Client: What surface of the target does the binder cover?

Consultant: The target is a protozoan/cyanobacterial globin family protein from Pseudomonadota. The binder, a nanobody, covers a mostly helical patch and an adjoining loop, where acidic side chains border hydrophobic ones. Every structure here, and every gain, loss or tie, is a computational estimate and not a measurement.

Client: The target sequence is: MRALIACLSLVVATAMAPQPAAALSDDALYRALGEKAGIERVIETLLHRSLADPRIADTFEGANFERLEEKLVLQICELAGGPCVYDGLSMADSHMGQELTTAHFNALVENLRAAMAAEGVGFRAQNRLLALLAPMHRDVVTKP

The starting nanobody is: EVQLVESGGGLVQAGGSLRLSCVASGIDVSKRFLAWYRQPPGNERDWVATIWKSRTMYADSVKGRFTVSRDNAKNTLYLQMNSLEPEDTATYYCWDQPSAIWGQGTLVTVSS

Predicted structure:
């Protein structure tokens, strides 16, 4: 969990882009994901798929999935322009002490795209969410 | 302490059905991410099915034939296995994700 959540700090470095576009409909992606309930379904499907995926399943050993789901939902909701505030206080309760590789990250992204597709999220919304998450690769991967 | 005890395995003819049980203690099965795995003789453990909240997921090889469910009053996880094939021969394990605890396993043998 720390690996997925701890990467938000690097997004600030791209704030130099002229983004008064952020003043447009800030919640469009949130609504396209199906709001909080839709994001919850996507995250639940992601976790099911990831445990079935031997490429990444071991990275969730010891994780509390109820808390992991809660934190991922808040993170995605806020990132998508929803009315949520990501609370970093519970990251210390995450049992993620594992080093992640590029292969682990790629497997997680594939599972997230599949989960969004399974929940009926359109390709534009999928691509926008993944673009917002893409900078996190450098912060998540700790072992080349 | 978390304990998981599987039962219900045995010898069954191809095309037959069997229901496995996993009785849990030290956890509330209604609140846990739970799974069935199986280990064919001489092979690694393979994922079979997961259940969490109202959602279930199955390996492609068992989809449509196996159903995972639970009885919260009995604190028990079930695996209903229908249309059994010799390739389903394995030791079946239940698994509690948060604790990483496995049961001892129950052997299913499917004869042709």
């Amino acid at each position: 969990m720390r690996a997925l959540i701890a990467c938000l700090s690097l997004v600030v470095a791209t704030a130099m882009a002229p983004q008064p576009a952020a003043a447009l409909s800030d919640d469009a992606l949130y609504r396209a994901l199906g709001e909080k309930a839709g994001i919850e379904r996507v995250i639940e499907t992601l976790l099911h798929r990831s445990l079935a995926d031997p490429r990444i399943a071991d990275t969730f050993e010891g994780a509390n999935f109820e808390r992991l789901e809660e934190k991922l939902v808040l993170q995605i909701c806020e990132l998508a322009g929803g009315p949520c505030v990501y609370d970093g206080l519970s990251m210390a309760d995450s049992h993620m002490g594992q080093e992640l590789t590029t292969a682990h990250f790629n497997a997680l992204v594939e599972n997230l795209r599949a989960a969004m597709a399974a929940e009926g999220v359109g390709f534009r919304a999928q691509n926008r969410l993944l673009a917002l998450l893409a900078p996190m690769h450098r912060d998540v991967v700790t072992k080349p | 302490e978390v304990q998981l005890v599987e039962s219900g395995g045995g010898l069954v003819q191809a095309g037959g059905s069997l229901r496995l049980s996993c009785v849990a203690s030290g956890i509330d099965v209604s609140k846990r991410f739970l799974a069935w795995y199986r280990q064919p003789p001489g092979n690694e453990r393979d994922w079979v099915a997961t259940i969490w909240k109202s959602r279930t997921m199955y390996a492609d090889s068992v989809k449509g034939r196996f159903t995972v469910s639970r009885d919260n009053a009995k604190n028990t996880l079930y695996l209903q296995m229908n249309s059994l094939e010799p390739e389903d021969t394995a030791t079946y394990y239940c698994w509690d994700q948060p604790s990483a605890i496995w049961g001892q396993g129950t052997l299913v043998t499917v004869s042709s």

Numbering runs sequentially along each chain, with no antibody scheme. How is Phe33→Leu predicted to alter the way the binder recognises the target?

Consultant: Predicted recognition worsens. The binder's Phe33, in CDR1, rests against the target's Leu47, His48, Leu51 and Phe65. Leucine gives no reliable binding model, perhaps because it cannot cover that largely hydrophobic patch as a flat ring does. The starting design stays.

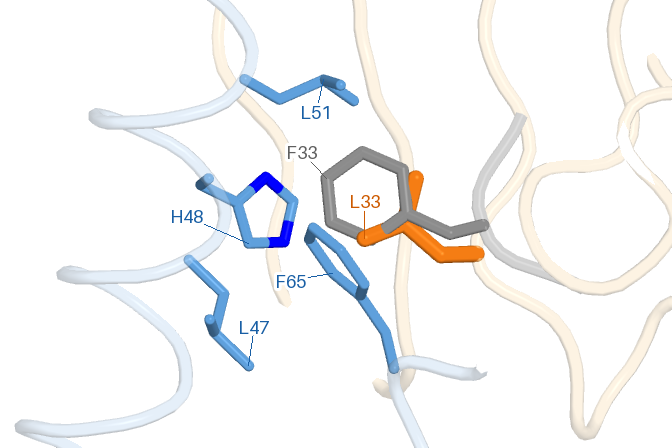
Phe33→Leu beside the target's Leu47, His48, Leu51 and Phe65, with the old side chain gray, the new one orange and target residues blue. Throughout, dashed lines are the polar contacts of just the one model drawn; the text goes by what most predictions agree on, which may be fewer bonds.

Client: Pick the word for the Phe33→Trp variant's predicted binding: stronger or weaker?

Consultant: Neither; about equal. Tryptophan keeps the target's Leu47, His48 and Phe65 and reaches Glu44, but gives up Leu51. Nearby contacts shuffle, and the binder's Thr50 loses its hydrogen bond to His48. The larger ring seems to fit without net benefit, so Phe33 remains.

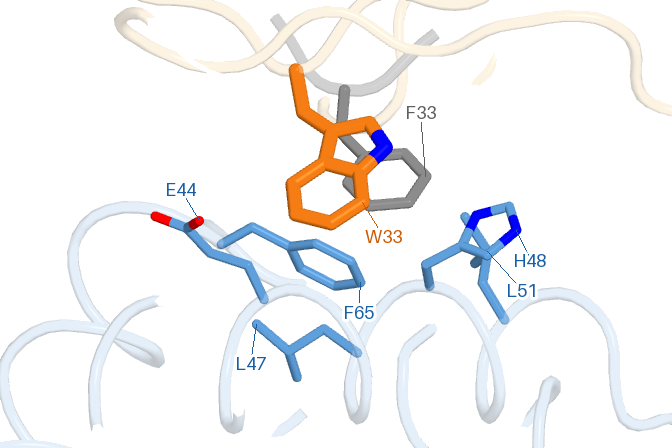
Phe33→Trp with the target's Glu44, Leu47, His48, Leu51 and Phe65.

Client: Is predicted binding gained or reduced with Trp52→His?

Consultant: Reduced. Trp52, in the binder's CDR2, spreads over the target's Glu44, Leu47, Phe65, Glu66 and Glu69. With histidine, the binder's placement becomes uncertain. A smaller, more polar ring probably cannot span that surface, and we keep tryptophan.

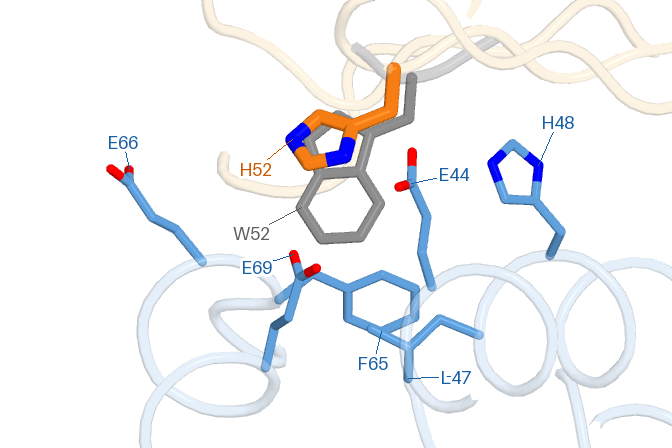
Trp52→His with the target's Glu44, Leu47, His48, Phe65, Glu66 and Glu69.

Client: Is the Ile51→Leu variant expected to hold onto the target as well as before?

Consultant: No, it is predicted to hold on less well, and no dependable pose emerges. The binder's Ile51 only grazes the target's His48, so contacts don't explain this. Isoleucine may help shape CDR2, and it stays.

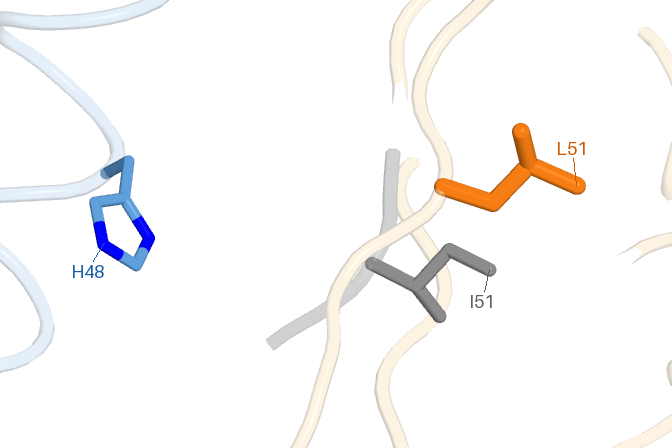
Ile51→Leu near the target's His48.

Client: How does Thr50→Val alter modelled recognition?

Consultant: It worsens sharply, so we drop the mutation. The binder's Thr50, in CDR2, hydrogen-bonds to the target's His48, while the valine variant has no convincing docked arrangement. Valine swaps the hydroxyl for a methyl, which may sit badly there, but this alone doesn't show that the bond is needed.

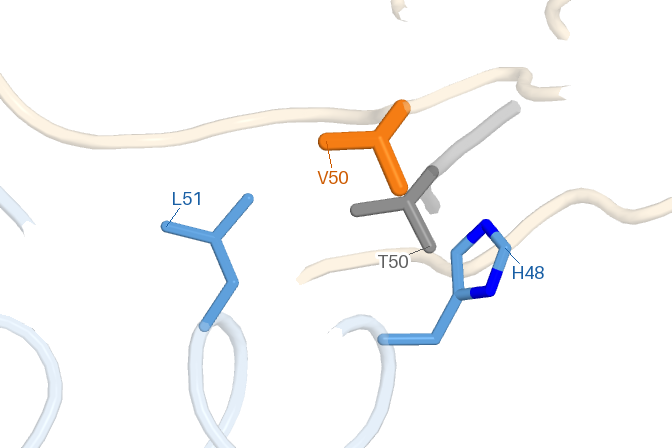
Thr50→Val with the target's His48 and Leu51.

Client: Is the Arg55→Ser variant's predicted binding stronger or weaker?

Consultant: About equal. In the binder's CDR2, Arg55 forms salt bridges with the target's Glu44 and Glu119 and a hydrogen bond to Thr45. Serine instead hydrogen-bonds to His48 through both side chain and backbone. The binder's Lys53 loses its salt bridge to Glu44, while its Trp52 and Pro98 gain hydrogen bonds to Glu69 and Gly62, respectively. These changes apparently balance, and Arg55 remains.

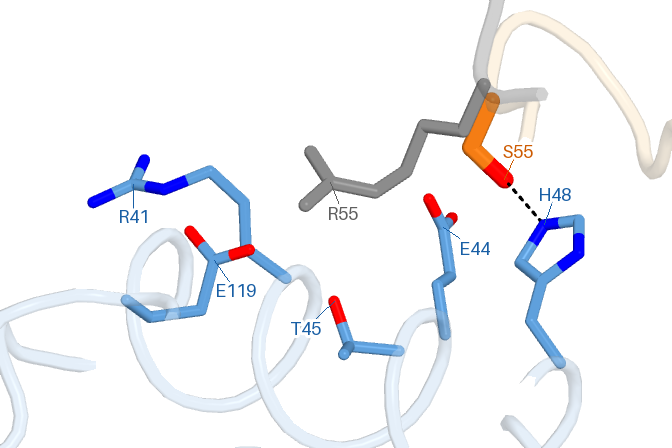
Arg55→Ser with the target's Arg41, Glu44, Thr45, His48 and Glu119.

Client: With Arg55→His, is binding computed to be gained or reduced?

Consultant: Reduced, and the modelled complex is too uncertain to read. Histidine lacks arginine's reach and dependable positive charge for the target's glutamates, and may be too bulky to use serine's alternative. The starting design is still the best so far.

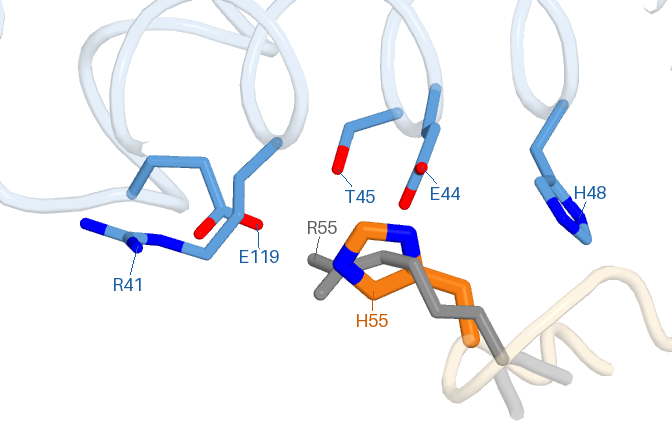
Arg55→His with the target's Arg41, Glu44, Thr45, His48 and Glu119.

Client: Does the Phe33→Tyr variant still hold onto the target as well in the predictions?

Consultant: Yes, and even better. The ring still lies against the target's His48, Leu51 and Phe65, though no longer Leu47, and adds a hydrogen bond to His48. The binder's Thr50 gives up its own bond to that histidine, and its Trp52 and Gln97 lose some packing. Combining a ring with a hydroxyl plausibly suits this partly polar spot. This becomes the best design so far.

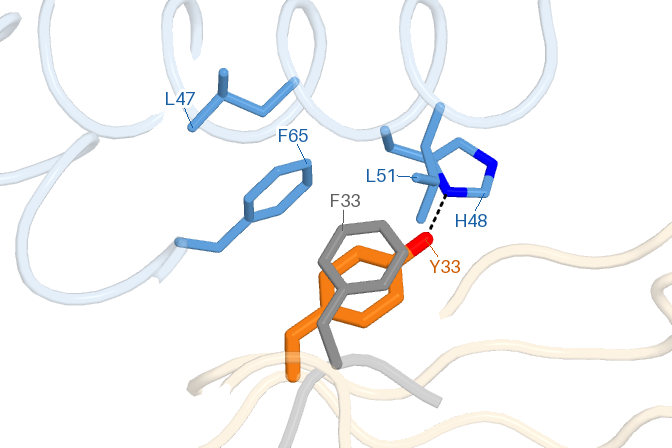
Phe33→Tyr with the target's Leu47, His48, Leu51 and Phe65.

Client: From there, what does Tyr33→Asn do to predicted recognition?

Consultant: It becomes much worse, with no trustworthy pose. Asparagine can form hydrogen bonds, but has no ring to lay against the target's His48, Leu51 and Phe65. Together with the leucine result, this suggests that aromatic surface matters most here. Tyr33 stays.

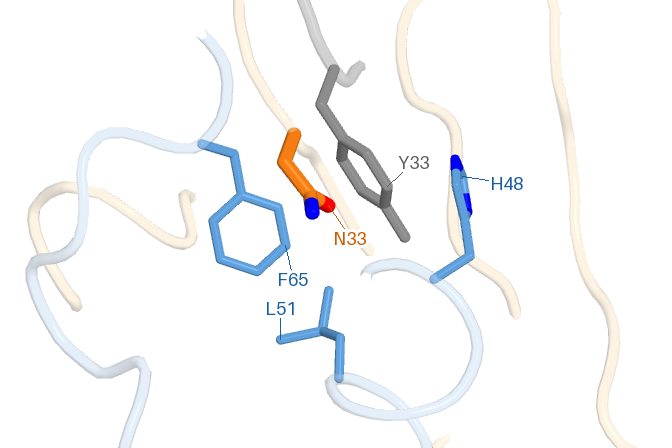
Tyr33→Asn with the target's His48, Leu51 and Phe65.

Client: Which word fits predicted binding for Thr50→Asp, stronger or weaker?

Consultant: Weaker, by a wide margin. The binder's Thr50 now only brushes the target's His48, yet aspartate leaves the complex without a settled model. Lost contacts hardly account for that; a partly buried negative charge might. We keep threonine.

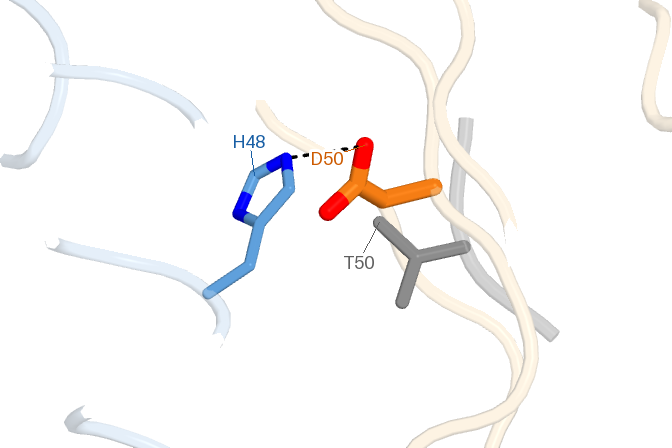
Thr50→Asp near the target's His48.

Client: Does Arg55→Asn bring a predicted gain or reduction in binding?

Consultant: A large reduction. In the best design so far, Arg55 bonds to the target's Glu44, Glu119 and Thr45, and to the backbone of Arg41. Asparagine yields no credible pose. It is short and neutral, but so is serine, which was tolerated on the starting design. Perhaps it can reproduce neither residue's bonding geometry. Arg55 is retained.

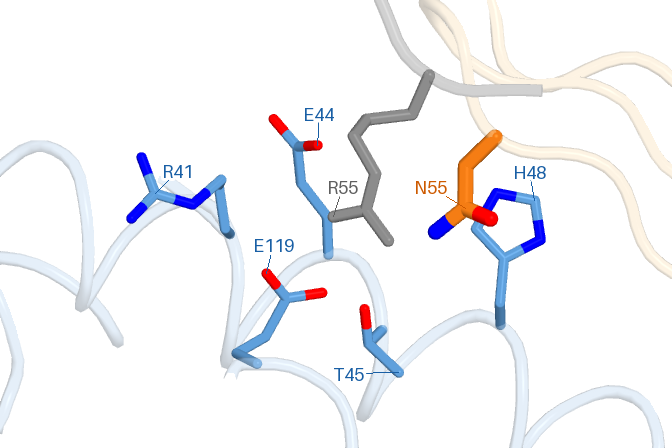
Arg55→Asn with the target's Arg41, Glu44, Thr45, His48 and Glu119.

Client: Is the Trp52→Phe variant expected to hold on as well as before?

Consultant: No, its predicted hold is weaker. Phenylalanine still meets the target's Glu44, Phe65 and Glu69, but trades Leu47 for Glu66. Since histidine also falls short, the breadth of tryptophan's double ring probably matters, and we keep it.

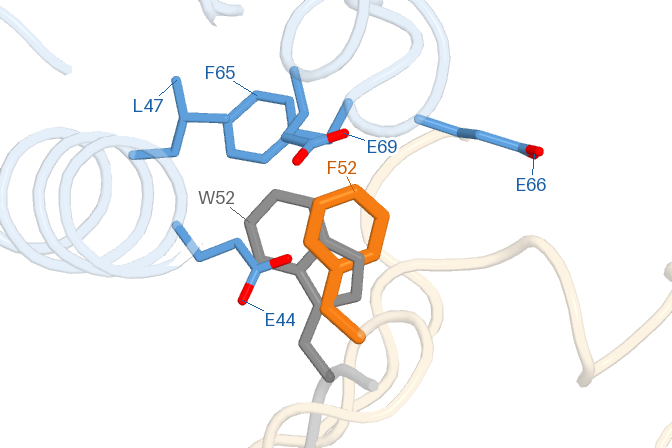
Trp52→Phe with the target's Glu44, Leu47, Phe65, Glu66 and Glu69.

Client: How does Pro98→Arg change recognition in the model?

Consultant: Predicted recognition improves. Pro98, in the binder's CDR3, only skims Ala63 and Asn64 in the target's loop, whereas arginine settles against Asn64. Next door, the binder's Gln97 regains packing with Leu51 and a hydrogen bond to the backbone of Phe60. No new salt bridge appears, so the benefit may come from longer reach or a backbone freed from proline. This is now the best design so far.

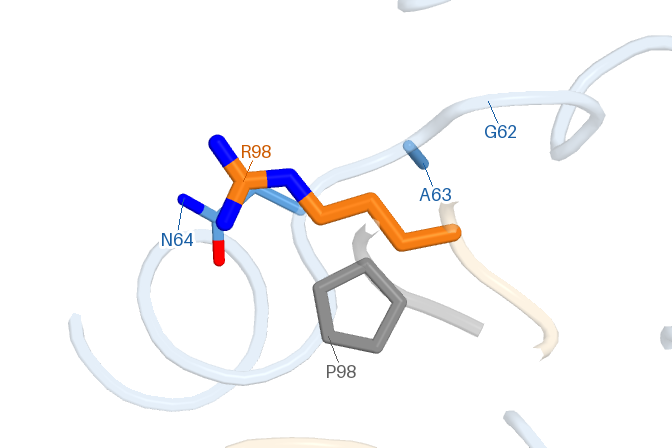
Pro98→Arg with the target's Gly62, Ala63 and Asn64.

Client: Is predicted binding stronger or weaker with Met57→Trp?

Consultant: Much stronger. Met57, in the binder's CDR2, rests on the target's His48; tryptophan covers both His48 and Glu44. The binder's Lys53 and Arg55 also gain packing against Glu44, and its Gln97 adds a backbone-to-backbone hydrogen bond with Gly62. A broad, rigid ring seems to seat the whole interface more snugly. We carry it forward alongside Tyr33 and Arg98.

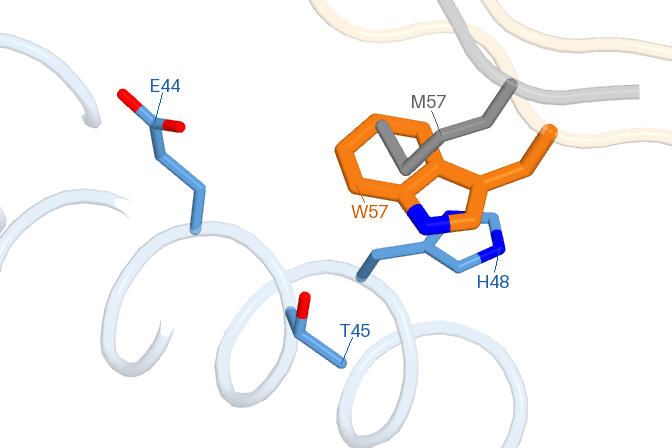
Met57→Trp with the target's Glu44, Thr45 and His48.

Client: On that design, is predicted binding gained or reduced with Tyr33→Trp?

Consultant: Neither; it's essentially unchanged. Tryptophan loses the hydrogen bond to the target's His48 but adds Leu47 to the packing. The binder's Trp52 rearranges its contacts, and its Lys53 loses packing with Glu44. Extra surface may offset the missing bond. Tyr33 stays, though tryptophan's ties with both phenylalanine and tyrosine, in different backgrounds, caution against a strict ordering.

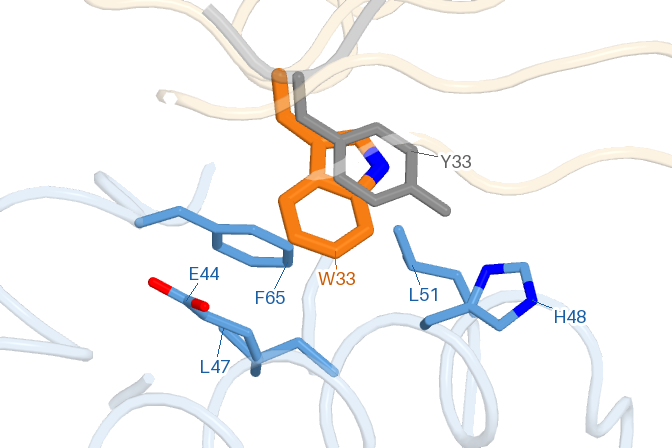
Tyr33→Trp with the target's Glu44, Leu47, His48, Leu51 and Phe65.

Client: Does the Thr50→Ala variant hold onto the target as well, by prediction?

Consultant: Yes, just as well. Both side chains make only glancing contact with the target's His48, so the hydroxyl looks dispensable in this design. Valine and aspartate, tried on earlier designs, may have suffered more from what they added than from what they removed. With no gain, Thr50 remains.

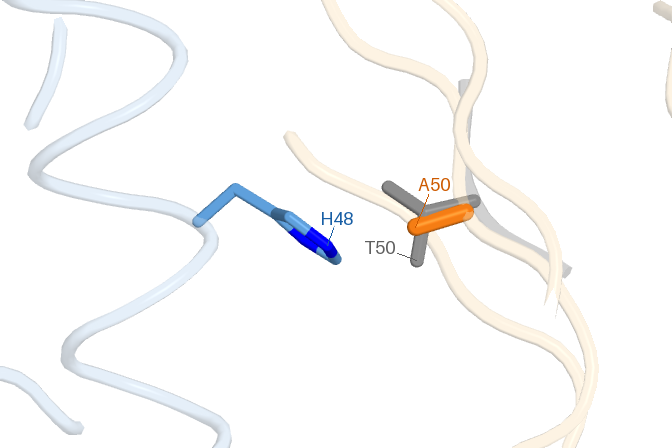
Thr50→Ala near the target's His48.

Client: Which design is best overall?

Consultant: The one carrying Phe33→Tyr/Met57→Trp/Pro98→Arg. It is predicted to bind far better than the start, and its interface is modelled with confidence.

Its sequence is: EVQLVESGGGLVQAGGSLRLSCVASGIDVSKRYLAWYRQPPGNERDWVATIWKSRTWYADSVKGRFTVSRDNAKNTLYLQMNSLEPEDTATYYCWDQRSAIWGQGTLVTVSS

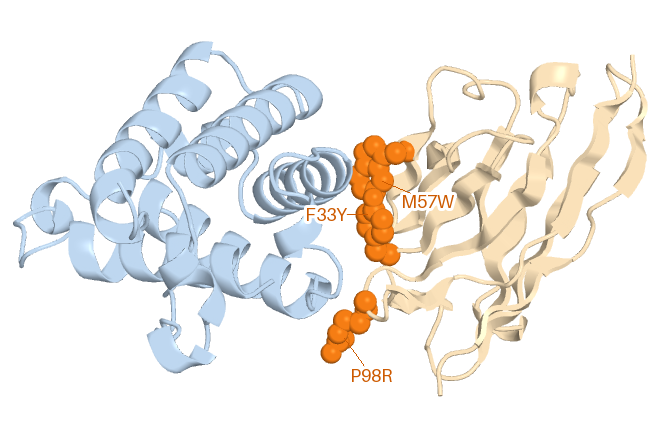
The whole final complex, with the target pale blue, the binder pale orange and the side chains that differ from the start as orange spheres.

Client: So what does this target want from a binder?

Consultant: The predictions favor large aromatic side chains over the target's Glu44, Leu47, His48, Leu51 and Phe65. On the binder, that means a ring at 33, with tyrosine preferred and tryptophan comparable, and tryptophan at 52 and 57. The binder's Trp47 and Trp95 add packing on His48 and Leu51, though neither was varied.

At the acidic border, the models pair the binder's Lys53 with Glu44 and Glu69, and its Arg55 with Glu44 and Glu119, although serine can stand in at 55 on the starting design. Along the target's loop, they favor arginine at binder position 98 against Asn64, beside the untested Gln97, which hydrogen-bonds to the loop's backbone.

The predictions argue against leucine or asparagine at 33, smaller rings at 52, histidine or asparagine at 55, and leucine at 51. At 50 they favor threonine or alanine, and valine and aspartate are best avoided.